# Antibody Fv mutations against an archaeal YruB-family glutaredoxin-like protein

The target is a YruB-family glutaredoxin-like protein from Archaea: MTKEHKVSLYRTRSCIWCHKTAELFKEKGIKFKEVWVDQDHKAAQEMIKKSGQMGVPVIEIDGQIIVGYDVEAFKKLLKFN

The starting Fv, numbered sequentially along each chain: VH: EVQLVESGGGLVQPGGSLRLSCAASEFNIDDYGISWVRQAPGKGLEWVSVILPGDVIRYADSVKGRFTISRDSSKNTLYLQMNSLRAEDTAVYYCARQDLGDSRMYWGQGTLVTVSS VL: DIQMTQPPSPLFASVGDRVTITCRASQSVFQFLAWYQQKPGKAPKLLIYKAFGLASGVPSRFSGSGSETEFTLTISSLQPDDFATYYCQQNKGGRYTFGQGTKVEIK

The two are predicted to dock like this:
Amino acid sequence: MTKEHKVSLYRTRSCIWCHKTAELFKEKGIKFKEVWVDQDHKAAQEMIKKSGQMGVPVIEIDGQIIVGYDVEAFKKLLKFN
Amino acid sequence: EVQLVESGGGLVQPGGSLRLSCAASEFNIDDYGISWVRQAPGKGLEWVSVILPGDVIRYADSVKGRFTISRDSSKNTLYLQMNSLRAEDTAVYYCARQDLGDSRMYWGQGTLVTVSS
Amino acid sequence: DIQMTQPPSPLFASVGDRVTITCRASQSVFQFLAWYQQKPGKAPKLLIYKAFGLASGVPSRFSGSGSETEFTLTISSLQPDDFATYYCQQNKGGRYTFGQGTKVEIK
Repeated sequence: MTKEHKVSLYRTRSCIWCHKTAELFKEKGIKFKEVWVDQDHKAAQEMIKKSGQMGVPVIEIDGQIIVGYDVEAFKKLLKFN
Repeated sequence: EVQLVESGGGLVQPGGSLRLSCAASEFNIDDYGISWVRQAPGKGLEWVSVILPGDVIRYADSVKGRFTISRDSSKNTLYLQMNSLRAEDTAVYYCARQDLGDSRMYWGQGTLVTVSS
Repeated sequence: DIQMTQPPSPLFASVGDRVTITCRASQSVFQFLAWYQQKPGKAPKLLIYKAFGLASGVPSRFSGSGSETEFTLTISSLQPDDFATYYCQQNKGGRYTFGQGTKVEIK
């Protein structure tokens, strides 16, 4: 029932959908790390390599990469499933 | 100001080869996604290829195996090597820089490639 | 690849009209959709990114809406400068595709 997940949110400061993702995770009590790719070139390249694209948000959940505000994927992989 | 200048277009026969260049200024091409997008006369926009930071490369199915995207960091220049050209490859070719995060594109002026006998 | 479908061209309108252009994706692109304006002999110009983000220098009469598979570009009051061709473009997963374009012409 209570699961610890390794969750990272790759985001930028101006990203509205990243903000919505962070707010959803906070509301649901999901622990996550925010990775600010607009401030860190190395982190940006890591995101691009893992996701194959440059857009945000990108969410990593236990090694699985989710591109975009994909609530159905979040439900399936996190506490919602 | 961000600038992208395409060159290398021209008239070429079917089956021939051509290399397009996209010279960038005011930014480092290693830090951005750079795409080739083409537009046949009187037709819509068609994405061709992209190179992203860390050398992540993708091609449209219509050009895969015939076109090669690359860059030369020392010249801050992107290339599109086009082989086995066909009449349907006739188009204005644009290079476009894609920003991190929001994927907005900043376009060059284009270079015309005509594939004809 | 994800196919993007726009209404047939041309779309006839008069100055002052509210103009809507729709774009449908063959599968969900979430919020990864952009709108471009193109005039003859010119490179495309970005209007809307991420479905509803207004690009710098774009008049506020332009707006975008939608998500997933259904998207709309709206011009609240058409101006003479707005007669042009409009393309939607998806950018989910790093393989881009464009709609075929919708040309807005004077009625």

All structures and changes in binding here are computed, not measured.

## CDR-L2 and the VH loops

If the binder undergoes VL Phe52Ile, its complex is predicted to form about as readily. The CDR-L2 phenylalanine rests against target Ile16 and Trp17, while isoleucine only grazes Trp17, so the ring seems dispensable. The starting design remains the incumbent.

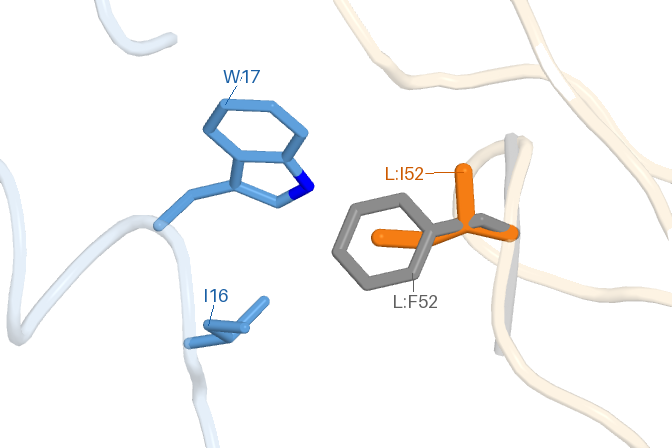
VL Phe52Ile beside target Ile16 and Trp17, with the old side chain gray, the new one orange and target residues blue. Throughout, dashed lines are the polar contacts of just the one model drawn; some don't hold up in repeat predictions, and the text doesn't count them.

Predicted binding after VH Leu100His is much weaker. In CDR-H3, leucine nestles against target Val37, Ala44 and Met54. Histidine trades Val37 for His41, and VH Pro53 shifts from target Met54 to Gln45. A polar ring probably suits this greasy patch poorly, and leucine stays.

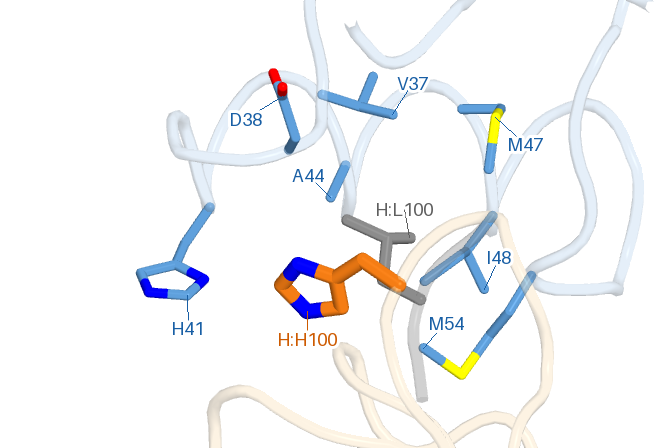
VH Leu100His among target Val37, His41, Ala44 and Met54.

Here VH Asp31Pro with VH Ser103Arg lowers predicted binding. Position 31 in CDR-H1 loses its faint touch on target His41. Arg103 hydrogen-bonds to target Gln53 and lies against Gly55, where serine had no lasting contact, while VL Phe52 loses target Ile16. This variant cannot separate the mutations, and neither is kept.

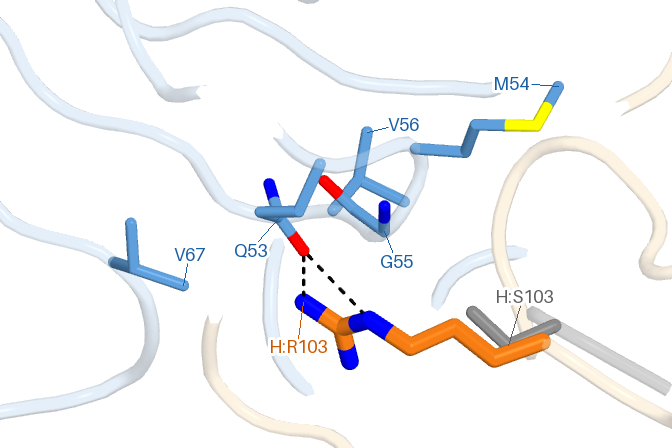
VH Ser103Arg near target Gln53, Met54 and Gly55.

Carrying VH Asp31Glu, the binder forms a modelled interaction that roughly matches the incumbent's. The longer acid settles against target His41, which aspartate only brushes, but the closer contact brings no evident benefit. Aspartate stays.

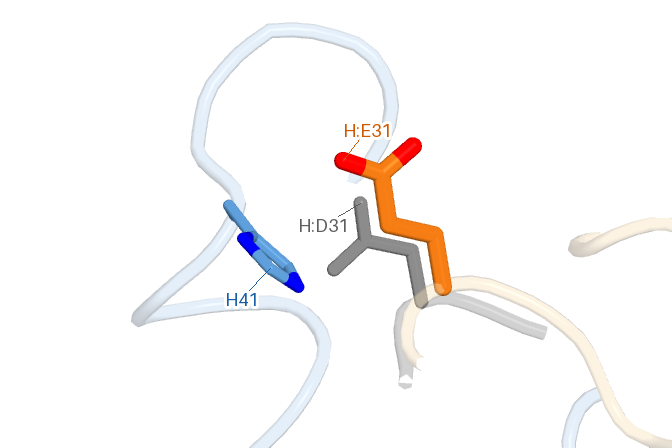
VH Asp31Glu next to target His41.

If the binder undergoes VH Gln98Glu, the complex is expected to form more readily. Glutamine in this CDR-H3 position just skims target Met54, whereas glutamate sits against it. The snugger fit may help, though the contacts don't show what the charge contributes. This variant becomes the incumbent.

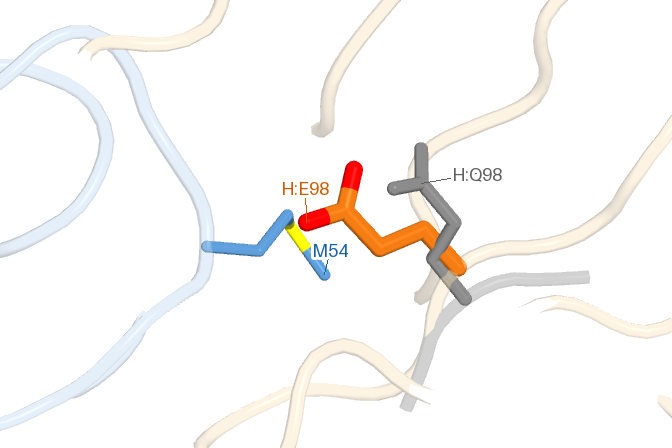
VH Gln98Glu next to target Met54.

## The VL loops and CDR-H3

Computed binding after VL Phe30Trp is weaker. Both rings lean on target Asp70 from CDR-L1, so the bigger one finds no new partner, and VH Leu52 loses target Gln53. The extra bulk may nudge the Fv's seating. The mutation is dropped.

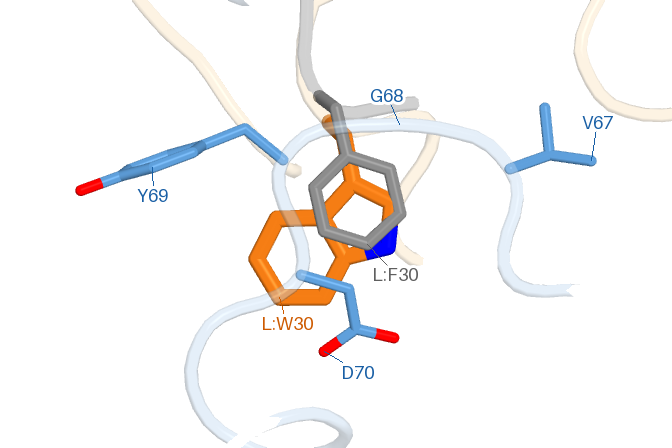
VL Phe30Trp beside target Gly68, Tyr69 and Asp70.

Here VH Ser103Asn together with VL Phe52Ile raises predicted binding. Asparagine, like serine, only skirts target Met54 and Gly55. Ile52 holds target Trp17 but gives up Ile16, while VL Lys50 gains Trp17 and VL Phe32 loses target Val56. Phe52Ile was neutral in the starting design, which hints at asparagine or the combination, but the contacts offer no clear explanation. Both mutations carry forward.

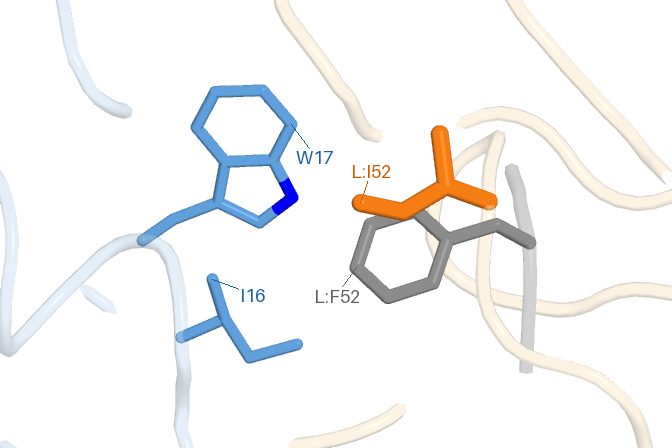
VL Phe52Ile beside target Ile16 and Trp17.

Carrying VH Asp102Glu and VL Phe30Leu, the binder is predicted to interact more strongly than the incumbent does. Glutamate just reaches target Thr12, Ser14 and Cys15, where aspartate had no persistent partner. Leucine keeps target Asp70 and adds Gly68, and VL Gln31 settles against target Tyr69, although VH Leu100 loses target Met54. Longer reach, a closer CDR-L1 fit or both could be responsible. The pair joins the incumbent.

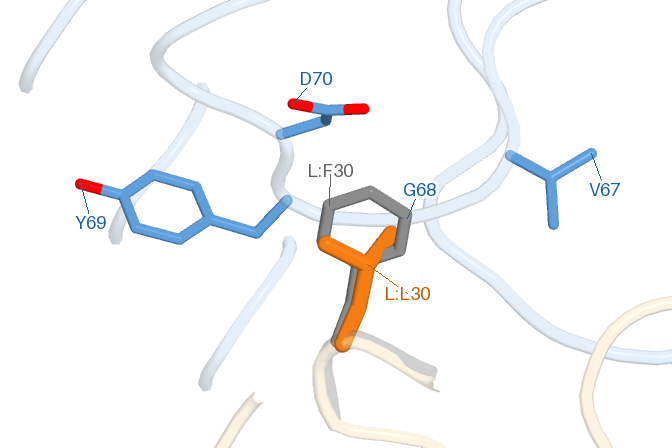
VL Phe30Leu beside target Gly68, Tyr69 and Asp70.

If the binder undergoes VL Leu30Asn and VL Lys50Leu, the modelled complex forms far less readily. Asparagine gives up leucine's close fit against target Gly68 and Asp70. Leu50 retains its backbone hydrogen bond to target Trp17, but loses lysine's packing there and its hydrogen bond to the target Val56 backbone, which a hydrocarbon side chain cannot make. Either loss could matter, and both mutations are discarded.

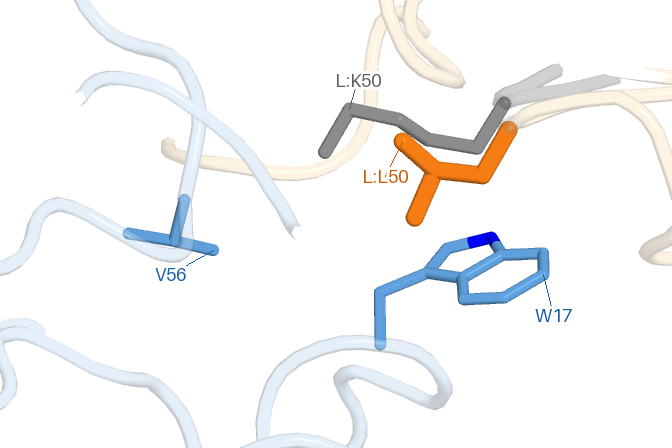
VL Lys50Leu with target Trp17 and Val56.

Predicted binding after VH Asp99Gly plus VH Leu100Ile is much weaker. Position 99 is marginal to target Met54 either way. Isoleucine keeps target Ala44 but swaps Val37 for Ile48, and VH Gly101 loses its backbone hydrogen bond to target Val56. Glycine's flexibility or isoleucine's branching near the backbone may disturb CDR-H3. The incumbent stands.

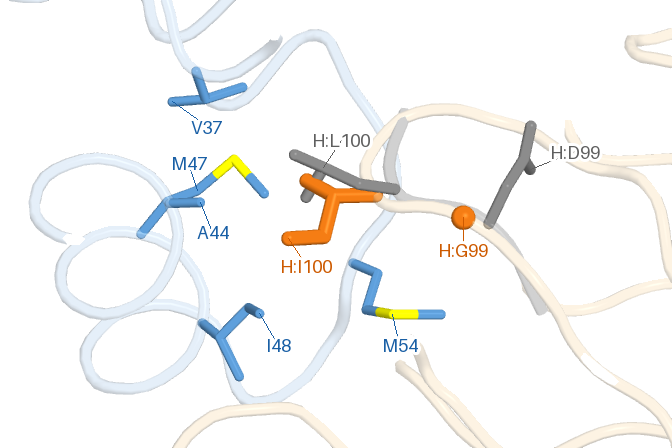
VH Leu100Ile and Asp99Gly near target Val37, Ala44, Ile48 and Met54.

Here VH Asn103Arg alone lowers computed binding. Arginine again hydrogen-bonds to target Gln53, and it presses on Met54 and Gly55, which asparagine only skims. Meanwhile, VH Leu52 loses target Ile48 and VL Leu30 loses target Gly68. The long side chain seems to win local contacts at the expense of the wider fit, so asparagine stays.

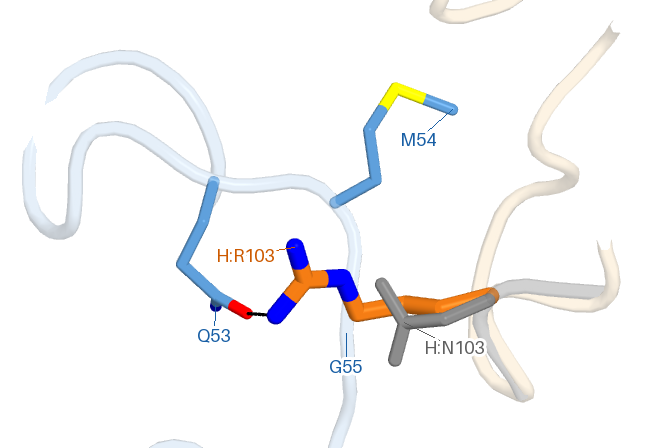
VH Asn103Arg beside target Gln53, Met54 and Gly55.

## CDR-H1, CDR-H2 and the target loop around Met54

Carrying VH Asp31Ser, the binder forms a predicted interaction about as strong as the incumbent's. Aspartate now rests against target His41, while serine lets go and only grazes Met54. As with glutamate, that contact appears to count for little. The incumbent is unchanged.

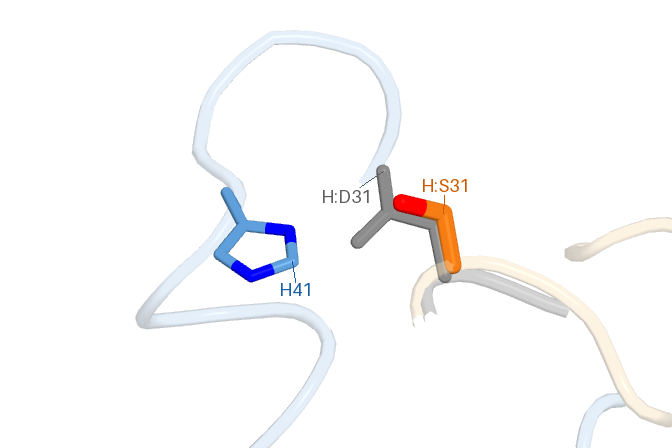
VH Asp31Ser next to target His41.

If the binder undergoes VH Arg58Ser and VL Gly94Glu, its complex is expected to form less readily. Serine cannot reproduce the hydrogen bond from the CDR-H2 arginine to the target Gly52 backbone. Glu94 in CDR-L3 stays peripheral to Gly52, and VH Glu98 loses target Met54. The missing bond is a plausible cause, though not isolated here. Neither mutation is retained.

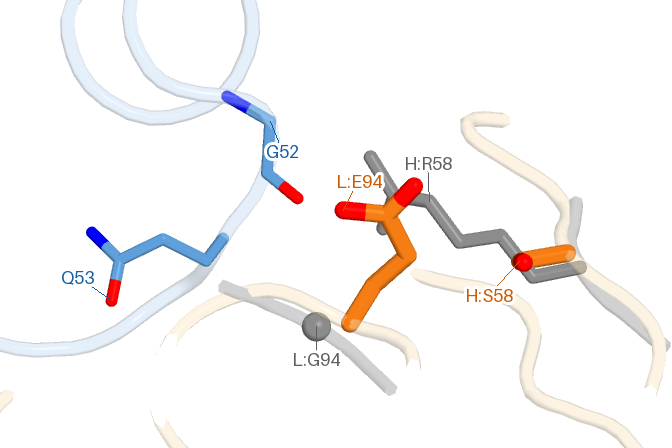
VL Gly94Glu and VH Arg58Ser near target Gly52 and Gln53.

Modelled binding after VH Asp31Ser with VH Arg58Gly is weaker. Serine loosens the contact with target His41, and glycine abandons the hydrogen bond to target Gly52. Since Asp31Ser alone was neutral in this same incumbent, losing the arginine is the likely cost. The variant is set aside.

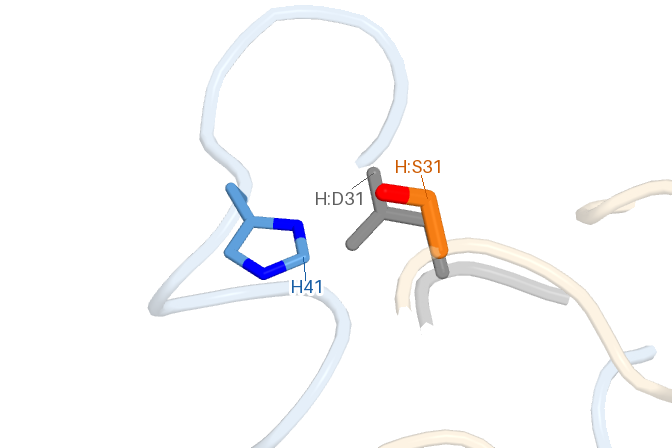
VH Asp31Ser next to target His41.

Here VH Gly33Val plus VH Leu52Trp sharply lowers predicted binding. Valine presses on target Met54, which glycine hardly reaches, and tryptophan keeps leucine's partners, target Ile48 and Met54. However, VH Pro53 and Glu98 both lose Met54, and VH Arg58 loses its bond to target Gly52. The added bulk probably crowds out these neighbours, so the incumbent stands.

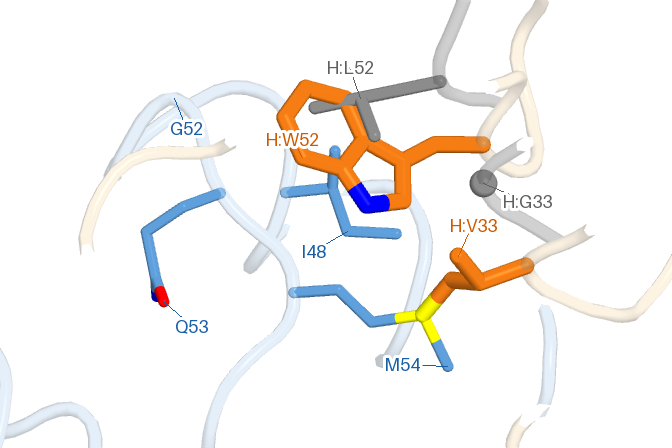
VH Leu52Trp and Gly33Val around target Ile48, Gly52 and Met54.

Carrying VH Gly101Ala and VL Phe32Tyr, the binder forms a computed interaction far weaker than the incumbent's. Tyrosine keeps phenylalanine's contacts with target Val67 and Gly68, adds Gly55, and hydrogen-bonds to the Pro57 and Gly68 backbones. Alanine, however, loses glycine's backbone hydrogen bonds with target Met54 and Val56 and only brushes Ser14. Its methyl group may obstruct that close approach, though tyrosine could share the blame. Neither is kept.

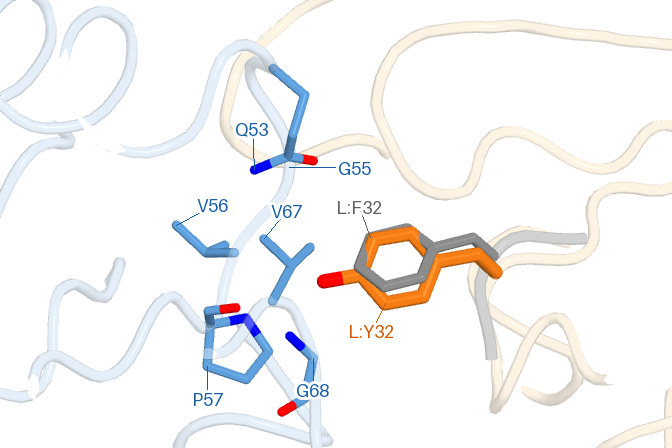
VL Phe32Tyr among target Gly55, Pro57, Val67 and Gly68.

## The whole interface

The best design overall carries VH Gln98Glu, Asp102Glu and Ser103Asn with VL Phe30Leu and Phe52Ile. It is predicted to bind far better than the start, with a confidently modelled interface.

Its sequence is: VH: EVQLVESGGGLVQPGGSLRLSCAASEFNIDDYGISWVRQAPGKGLEWVSVILPGDVIRYADSVKGRFTISRDSSKNTLYLQMNSLRAEDTAVYYCAREDLGENRMYWGQGTLVTVSS VL: DIQMTQPPSPLFASVGDRVTITCRASQSVLQFLAWYQQKPGKAPKLLIYKAIGLASGVPSRFSGSGSETEFTLTISSLQPDDFATYYCQQNKGGRYTFGQGTKVEIK

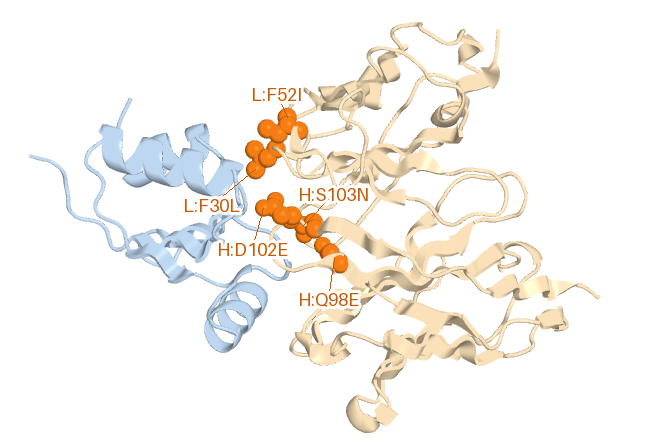
The whole final complex, with the target pale blue, the binder pale orange and side chains that differ from the start shown as orange spheres.

The predictions favor a binder that fits closely around the target's Gly52 to Val56 loop and takes hold of its backbone. That means glycine at VH 101 pairing with Met54 and Val56, and long hydrogen-bond donors at VH Arg58 and VL Lys50 reaching Gly52 and Val56. The case for Gly101 and Lys50 rests on paired mutations.

Around that core, the models prefer moderately sized hydrophobic residues: VH Leu100 against target Val37 and Ala44, VH Leu52 and Pro53 against target Ile48 and Met54, and VL Leu30 and Phe32 along target Val67, Gly68 and Asp70. Glutamate is favored at VH 98, while VH Glu102 and Asn103 are supported only in combinations. VH 31 tolerates aspartate, glutamate or serine, and VL 52 accepts phenylalanine or isoleucine.

The predictions argue against histidine at VH 100, arginine at VH 103, tryptophan at VL 30 and added bulk at VH 33 and 52 together. On this target, a new local contact appears to be worth little when it unsettles the surrounding fit.